Scientist: The target is [ribosomal protein bS18]-alanine N-acetyltransferase from Lachnospiraceae.

Target sequence: MEEIRILEMTEEHVPQVAAIEAEVFTCPWSPKGFLDTLYQDNVRFFVAVKEISGETLVAGYCGIYMAADEGEITNVAVKPGFRRGHMGDALLETVISHCECNGISQIFLEVRVSNEAAIRLYKKHGFATVGIRKNFYEKPAEDAYIMCRKNCP

Starting minibinder: MSSLKEQIKELLKEIKELIDKIKNEEAKKKFEEIAKEILKLEDKEKMKAIKKLFKLLRKQFKPEGDYRDEYMKIREMIYKIYKEIKKQ

The two are predicted to dock like this:
């Protein structure tokens, strides 16, 4: 009954996704922003869900934007209470599989240089550091690694 | 039906509107250099030039910043142009 499933984001998930976004990030997207992605072919969000007492709980999400043959991962966001369940791995595997099915040759992301846990997660899934953007992040100011995964044809 | 040329012109307009909001004259100059030549390039080279313009934007604006909606629109336009070039 507490199995985690990865689903494509639907309209019903958006309130919980937006709540996680607001909890985790300093400049959170609004619910409208997430809703708008449902009508764009070049973007997909995936949610990690659990069924608890007949209710669907969104425990995490990950988005992918596609431009030309390249993908851009926004973030892998997991509610603090669910970070020990390999949820980030499952979300990332799903996004990578989606990219491969859609002819995406490379996937890029930015990550704070101090975020050792996220960097380990990305490296585990085939991402490698390919650059640094100085002072890319704010609140606090911090450099970003640019990481890239090259997908097989 | 918009032609590939018209779609690229519209993309350039959207990128220019965003680039013009920054105080970085070097970036504006680089945009103009690429935009001047892009319509004369072969389709494969047009796509490379479009990717360069998009990377120029990424240096100036964060994906999750004040211009998130403009970024999404530009990404979608690039996606559609790419799909059309690949069909040909």
């Amino acid at each position: 009954m507490e199995e985690i499933r990865i689903l494509e984001m639907t309209e019903e998930h958006v309130p919980q996704v937006a709540a996680i976004e607001a909890e985790v990030f300093t400049c959170p997207w609004s619910p409208k922003g997430f809703l708008d992605t449902l009508y764009q072919d070049n973007v997909r969000f995936f949610v990690a869900v659990k069924e608890i007492s007949g209710e669907t709980l969104v425990a995490g999400y990950c988005g992918i934007y596609m431009a030309a043959d390249e993908g851009e991962i926004t973030n892998v966001a997991v509610k603090p209470g669910f970070r020990r369940g390999h949820m980030g791995d499952a979300l990332l595997e799903t996004v990578i599989s989606h990219c491969e099915c859609n002819g995406i040759s490379q996937i890029f992301l930015e990550v704070r240089v101090s975020n050792e846990a996220a960097i380990r997660l990305y490296k585990k899934h085939g991402f490698a550091t390919v650059g640094i953007r100085k002072n890319f992040y704010e609140k606090p100011a911090e450099d970003a690694y640019i990481m890239c995964r090259k997908n097989c044809p | 039906m918009s032609s590939l040329k018209e779609q690229i012109k519209e993309l350039l307009k959207e990128i220019k509107e965003l680039i013009d909001k920054i105080k970085n004259e070097e970036a504006k100059k680089k945009f103009e250099e690429i935009a001047k030549e892009i319509l004369k390039l072969e389709d494969k080279e047009k796509m490379k030039a479009i990717k360069k313009l998009f990377k120029l934007l990424r240096k100036q604006f964060k994906p999750e910043g004040d211009y998130r909606d403009e970024y999404m629109k530009i990404r979608e336009m690039i996606y559609k142009i790419y799909k059309e070039i690949k069909k040909q």

All structures and changes in binding here are predictions, not measurements.

What does K59R+Y82F do to the binder?

Colleague: It is computed to be unfavorable. Lys59 in helix 3 grazes target Arg133, and Tyr82 in helix 4 rests on target Ala68 and Asp69. The variant keeps the charge and the ring but cannot be placed reliably, so contacts don't explain the loss.

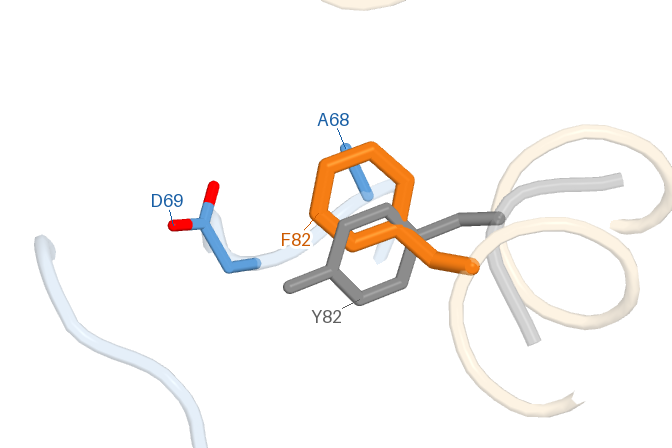
Y82F beside target Ala68 and Asp69, with the old side chain gray, the new one orange and target residues blue. Here and below, any dashes link polar atoms that lie close in one sampled model; the description keeps to bonds found in a majority of the models.

Scientist: And R58F+E64F?

Colleague: The pair is computed to be unfavorable. Arg58 in helix 3 lies against target Glu72 and forms a salt bridge with Glu110, while loop residue Glu64 hardly reaches the target. The new binding geometry is uncertain, but phenylalanine may be a poor partner for those acids.

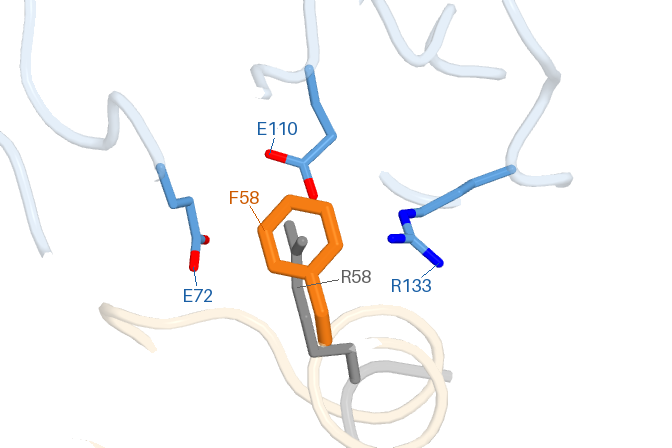
R58F with target Glu72, Glu110 and Arg133.

Scientist: What about R58Q+Y82K?

Colleague: That is also computed to be unfavorable, so the start remains the running best. No dependable arrangement emerges. Glutamine would ease repulsion from target Arg133 but forfeit the salt bridge, and lysine removes the ring at binder position 82. Either loss could matter.

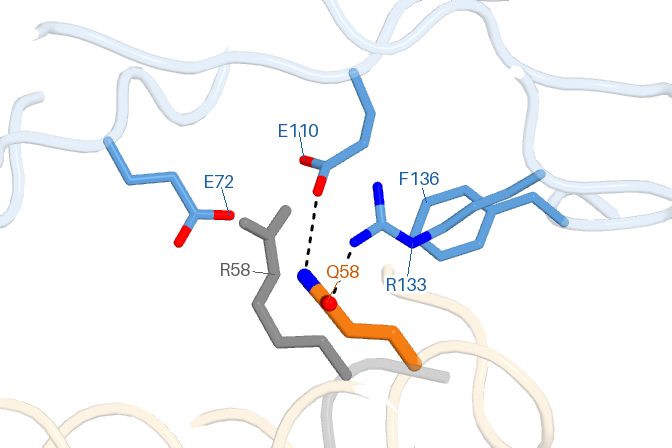
R58Q with target Glu72, Glu110, Arg133 and Phe136.

Scientist: How does K62S+E64R fare?

Colleague: It is computed to be favorable and becomes the running best. In the loop, Ser62 gives up lysine's salt bridge to target Glu138 and hydrogen bond to the Phe136 backbone, but stays against Phe136 and hydrogen-bonds to target Glu110. Arg64 pairs with target Glu21, leans on Phe25 and hydrogen-bonds to the backbones of Cys27 and Thr74. A long, positive side chain seems to suit that spot, though either change could drive the gain.

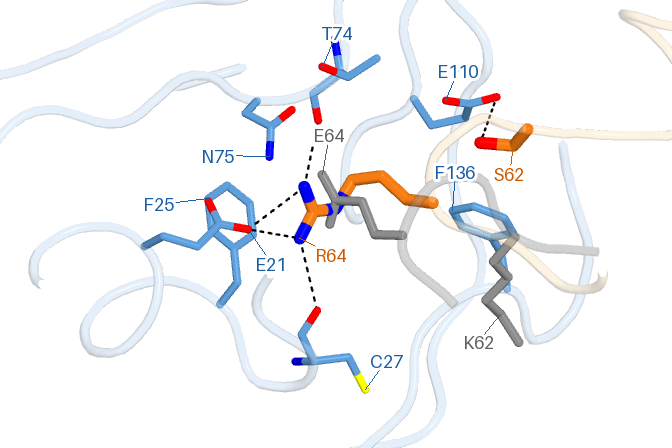
K62S+E64R with target Glu21, Phe25, Cys27, Thr74, Glu110 and Phe136.

Scientist: What happens with K51A+K59V?

Colleague: These helix 3 changes are computed to be unfavorable. Lys51 forms a salt bridge with target Asp69, which alanine cannot do. Lys59 bonds to target Arg133 through its backbone, which valine, a poorer helix former, might disturb. Without a trustworthy model of the complex, both explanations are tentative.

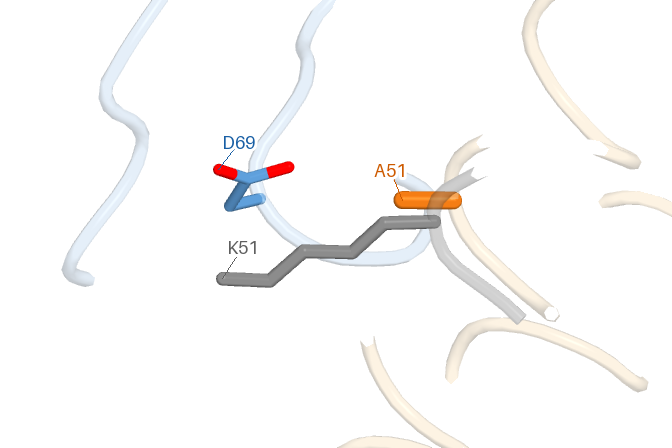
K51A beside target Asp69.

Scientist: And M72K?

Colleague: This change is computed to be favorable and is kept. Met72 in helix 4 sits against target Tyr65, whereas lysine only brushes Gly33, Asp36, Gln40 and Tyr65. Binder Pro63 now meets target Tyr65, and binder Tyr71 meets target Glu72. The benefit may come from that settling, or from placing a positive charge near Asp36.

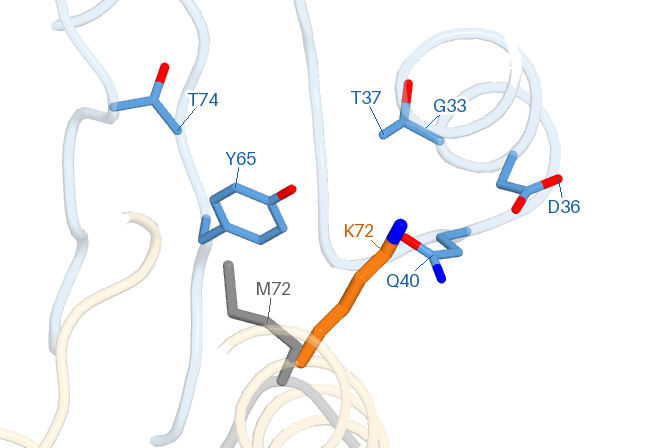
M72K with target Gly33, Asp36, Gln40 and Tyr65.

Scientist: What does I78M do?

Colleague: It is computed to be unfavorable. Ile78 in helix 4 covers target Ala67 and Ala68, while methionine finds no lasting contact, although other binder residues pick up target Trp29. A compact, branched side chain probably fits this small nonpolar patch better than a flexible one.

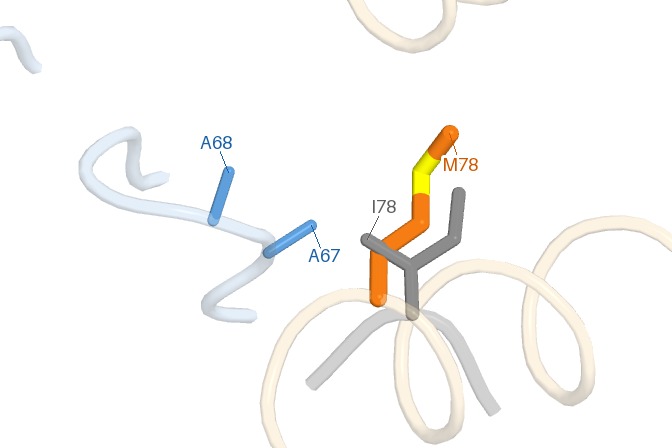
I78M beside target Ala67 and Ala68.

Scientist: How about P63S+R64E?

Colleague: That loop variant is computed to be strongly unfavorable. Ser63 trades proline's packing against target Tyr65 and Glu72 for hydrogen bonds to Glu72. Glu64 loses arginine's hold on target Glu21 and Phe25 and merely skims Asn75. Reversing the charge near an acid is a plausible cause, but it isn't isolated.

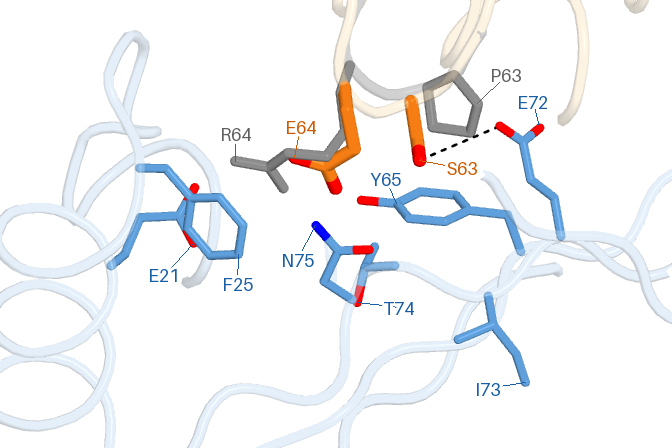
P63S+R64E with target Glu21, Phe25, Tyr65, Glu72 and Asn75.

Scientist: And F61A+Y82P?

Colleague: It too is computed to be strongly unfavorable, with no reliable placement. Loop residue Phe61 bonds to target Arg133 through its backbone, and Tyr82 rests on target Ala68. Proline may disrupt helix 4, and losing the ring at 61 could loosen the loop.

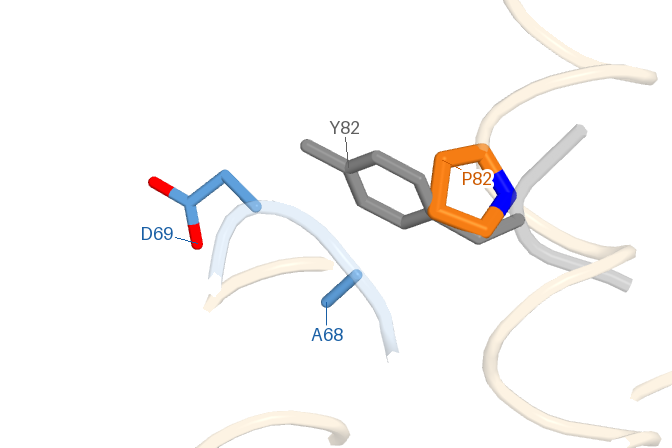
Y82P beside target Ala68 and Asp69.

Scientist: What comes of I78E?

Colleague: This single change is computed to be highly unfavorable. Glu78 still touches target Ala67 but leaves Ala68, and binder Lys51 and Phe54 lose packing too. An acid likely suits neither the nonpolar alanines nor the target's neighboring Asp69 and Glu70.

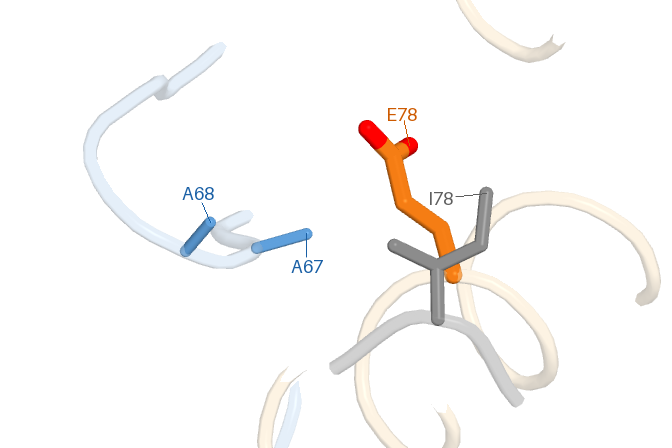
I78E beside target Ala67 and Ala68.

Scientist: What about F61N+P63A?

Colleague: Together they are computed to be unfavorable. Position 61 swaps its backbone bond to target Arg133 for a hydrogen bond to Glu72, and position 63 moves from target Tyr65 and Glu72 to Trp29 and Thr74. Binder Lys51 loses its salt bridge, and binder Asp66 nears the like-charged target Glu138. Those costs may outweigh the new contacts.

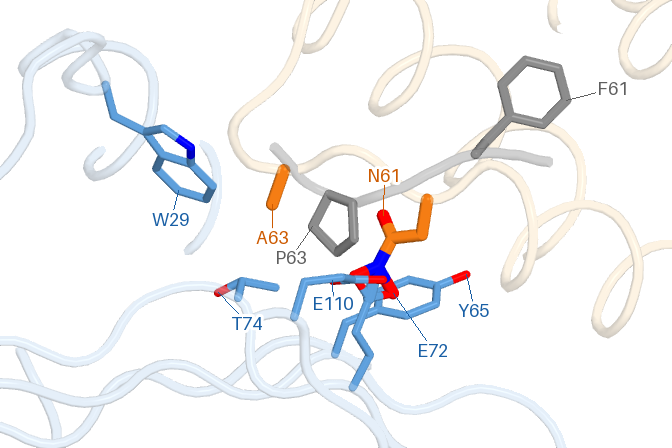
F61N+P63A with target Trp29, Tyr65, Glu72 and Thr74.

Scientist: And Y71R+Y79L?

Colleague: The effect is computed to be very unfavorable. In helix 4, Tyr71 touches and hydrogen-bonds to target Glu72, while Tyr79 lies across target Asp41, Asn42 and Met66. How the variant would sit is unclear, but one or both broad rings may be hard to replace.

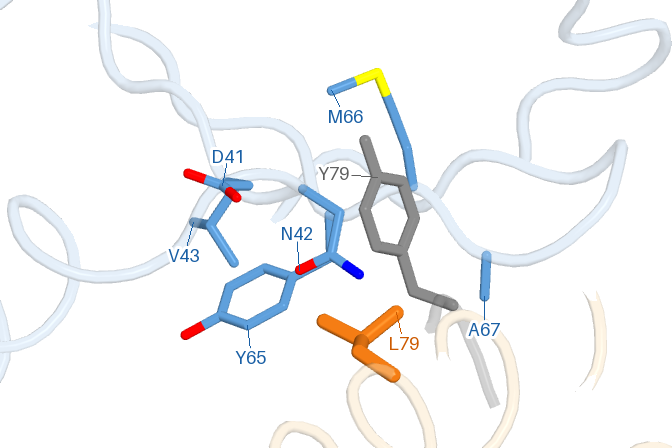
Y79L with target Asp41, Asn42 and Met66.

Scientist: How does Q60L+R75G turn out?

Colleague: It is computed to be favorable, and both changes carry forward. Position 60 in helix 3 only grazes target Arg133 either way. In helix 4, glycine surrenders arginine's salt bridge to target Glu72 and its packing against Tyr65 and Ala67. Binder Pro63 leaves target Tyr65, while binder Arg58 settles onto Glu72. Relief of crowding is possible, but the contacts don't readily explain the gain.

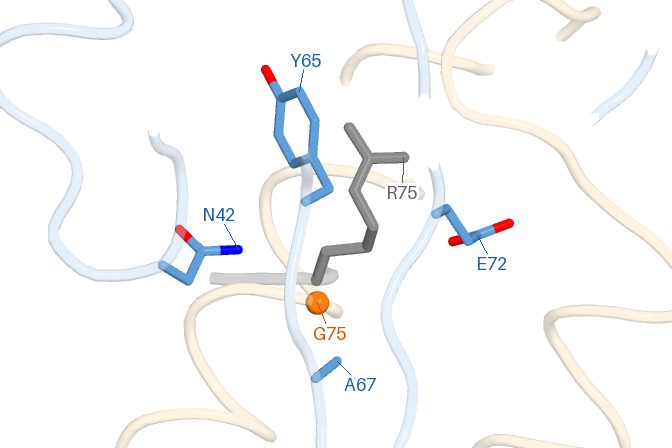
R75G with target Asn42, Tyr65, Ala67 and Glu72.

Scientist: What of K55Q+E76D?

Colleague: That variant is computed to be unfavorable. Gln55 in helix 3 hydrogen-bonds to target Glu70, which lysine scarcely reaches, but binder Arg58 loses its packing there. Asp76 in helix 4 touches target Asn42 just as glutamate does. Removing a positive charge near an acidic surface may be the cost.

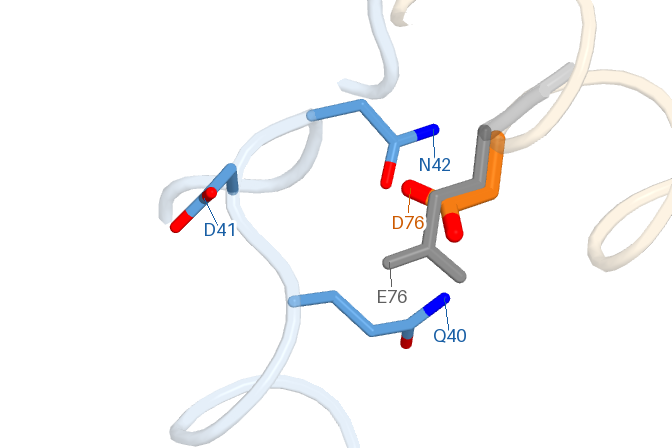
E76D with target Gln40, Asp41 and Asn42.

Scientist: And F54T+P63Y?

Colleague: This pair is computed to be favorable, giving a new running best. Thr54 in helix 3 keeps phenylalanine's contacts with target Ala67 and Glu70 and adds Ala68. Tyr63 keeps proline's contact with target Glu72 and also reaches Tyr65. The smaller threonine may sit closer while the ring fills space beside the loop, though their contributions can't be separated.

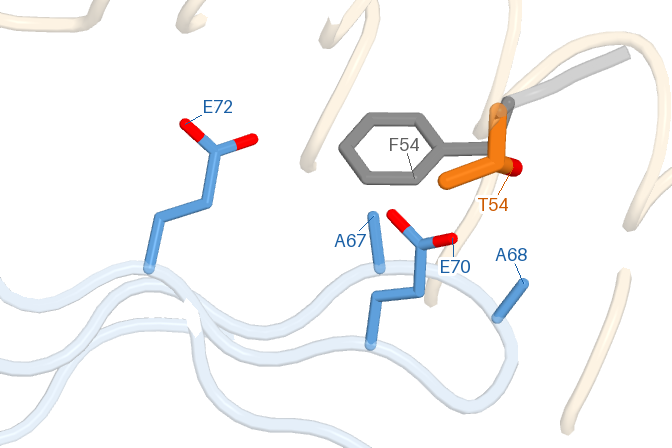
F54T with target Ala67, Ala68, Glu70 and Glu72.

Scientist: What does L60V+S62H do?

Colleague: It is computed to be unfavorable. Val60 loses leucine's faint contact with target Arg133, while His62 retains serine's links to target Glu110 and Phe136. Binder Phe61 loses its backbone bond to Arg133, and binder Arg58 and Tyr71 lose some packing, suggesting that the loop and its neighbors shift.

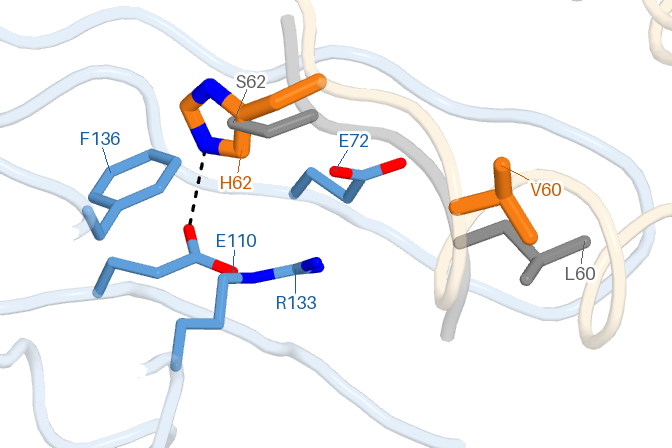
L60V+S62H with target Glu72, Glu110, Arg133 and Phe136.

Scientist: How about D20N+K59E?

Colleague: The combination is computed to be strongly unfavorable, with no dependable binding geometry. Asp20 in helix 1 has no consistent target contact, and Lys59 bonds to target Arg133 through its backbone. Glutamate could make that bond too, so added negative charge near an acidic site may be responsible, though D20N could contribute.

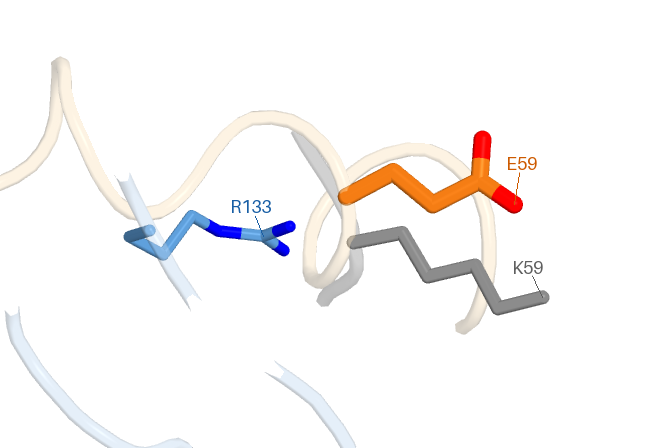
K59E beside target Arg133.

Scientist: Which design is best overall?

Colleague: The one carrying F54T+Q60L+K62S+P63Y+E64R+M72K+R75G. Its binding is computed to be far more favorable than the start's, and its interface is predicted with confidence.

Final sequence: MSSLKEQIKELLKEIKELIDKIKNEEAKKKFEEIAKEILKLEDKEKMKAIKKLTKLLRKLFSYRGDYRDEYKKIGEMIYKIYKEIKKQ

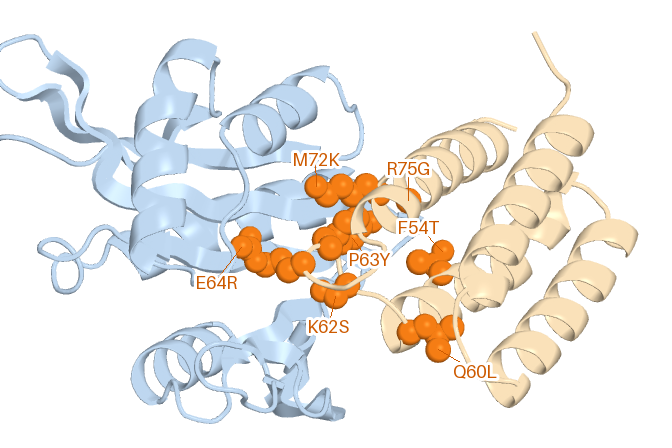
The final complex, with the target pale blue, the binder pale orange and side chains that differ from the start as orange spheres.

Scientist: So what does this target want from a binder?

Colleague: The predictions favor positive side chains facing its acids: binder Lys51, Arg58 and Arg64 pair with target Asp69, Glu70 and Glu21, respectively. They favor compact, branched Thr54 and Ile78 over target Ala67 and Ala68. Binder tyrosines supply broad contact, with 63 and 71 at target Glu72, 79 across Asp41, Asn42 and Met66, and 82 at Ala68. Small, polar Ser62 suits target Glu110, Lys72 lies against target Trp29 and Tyr65, and the binder backbone at 59 and 61 holds target Arg133. Position 75 needs no side chain.

The clearest things to avoid are glutamate and methionine at binder position 78. Paired changes also argue, less directly, against acids at 59 or 64, removing the charge at 51 or 58, replacing the tyrosines of helix 4, and putting proline in that helix.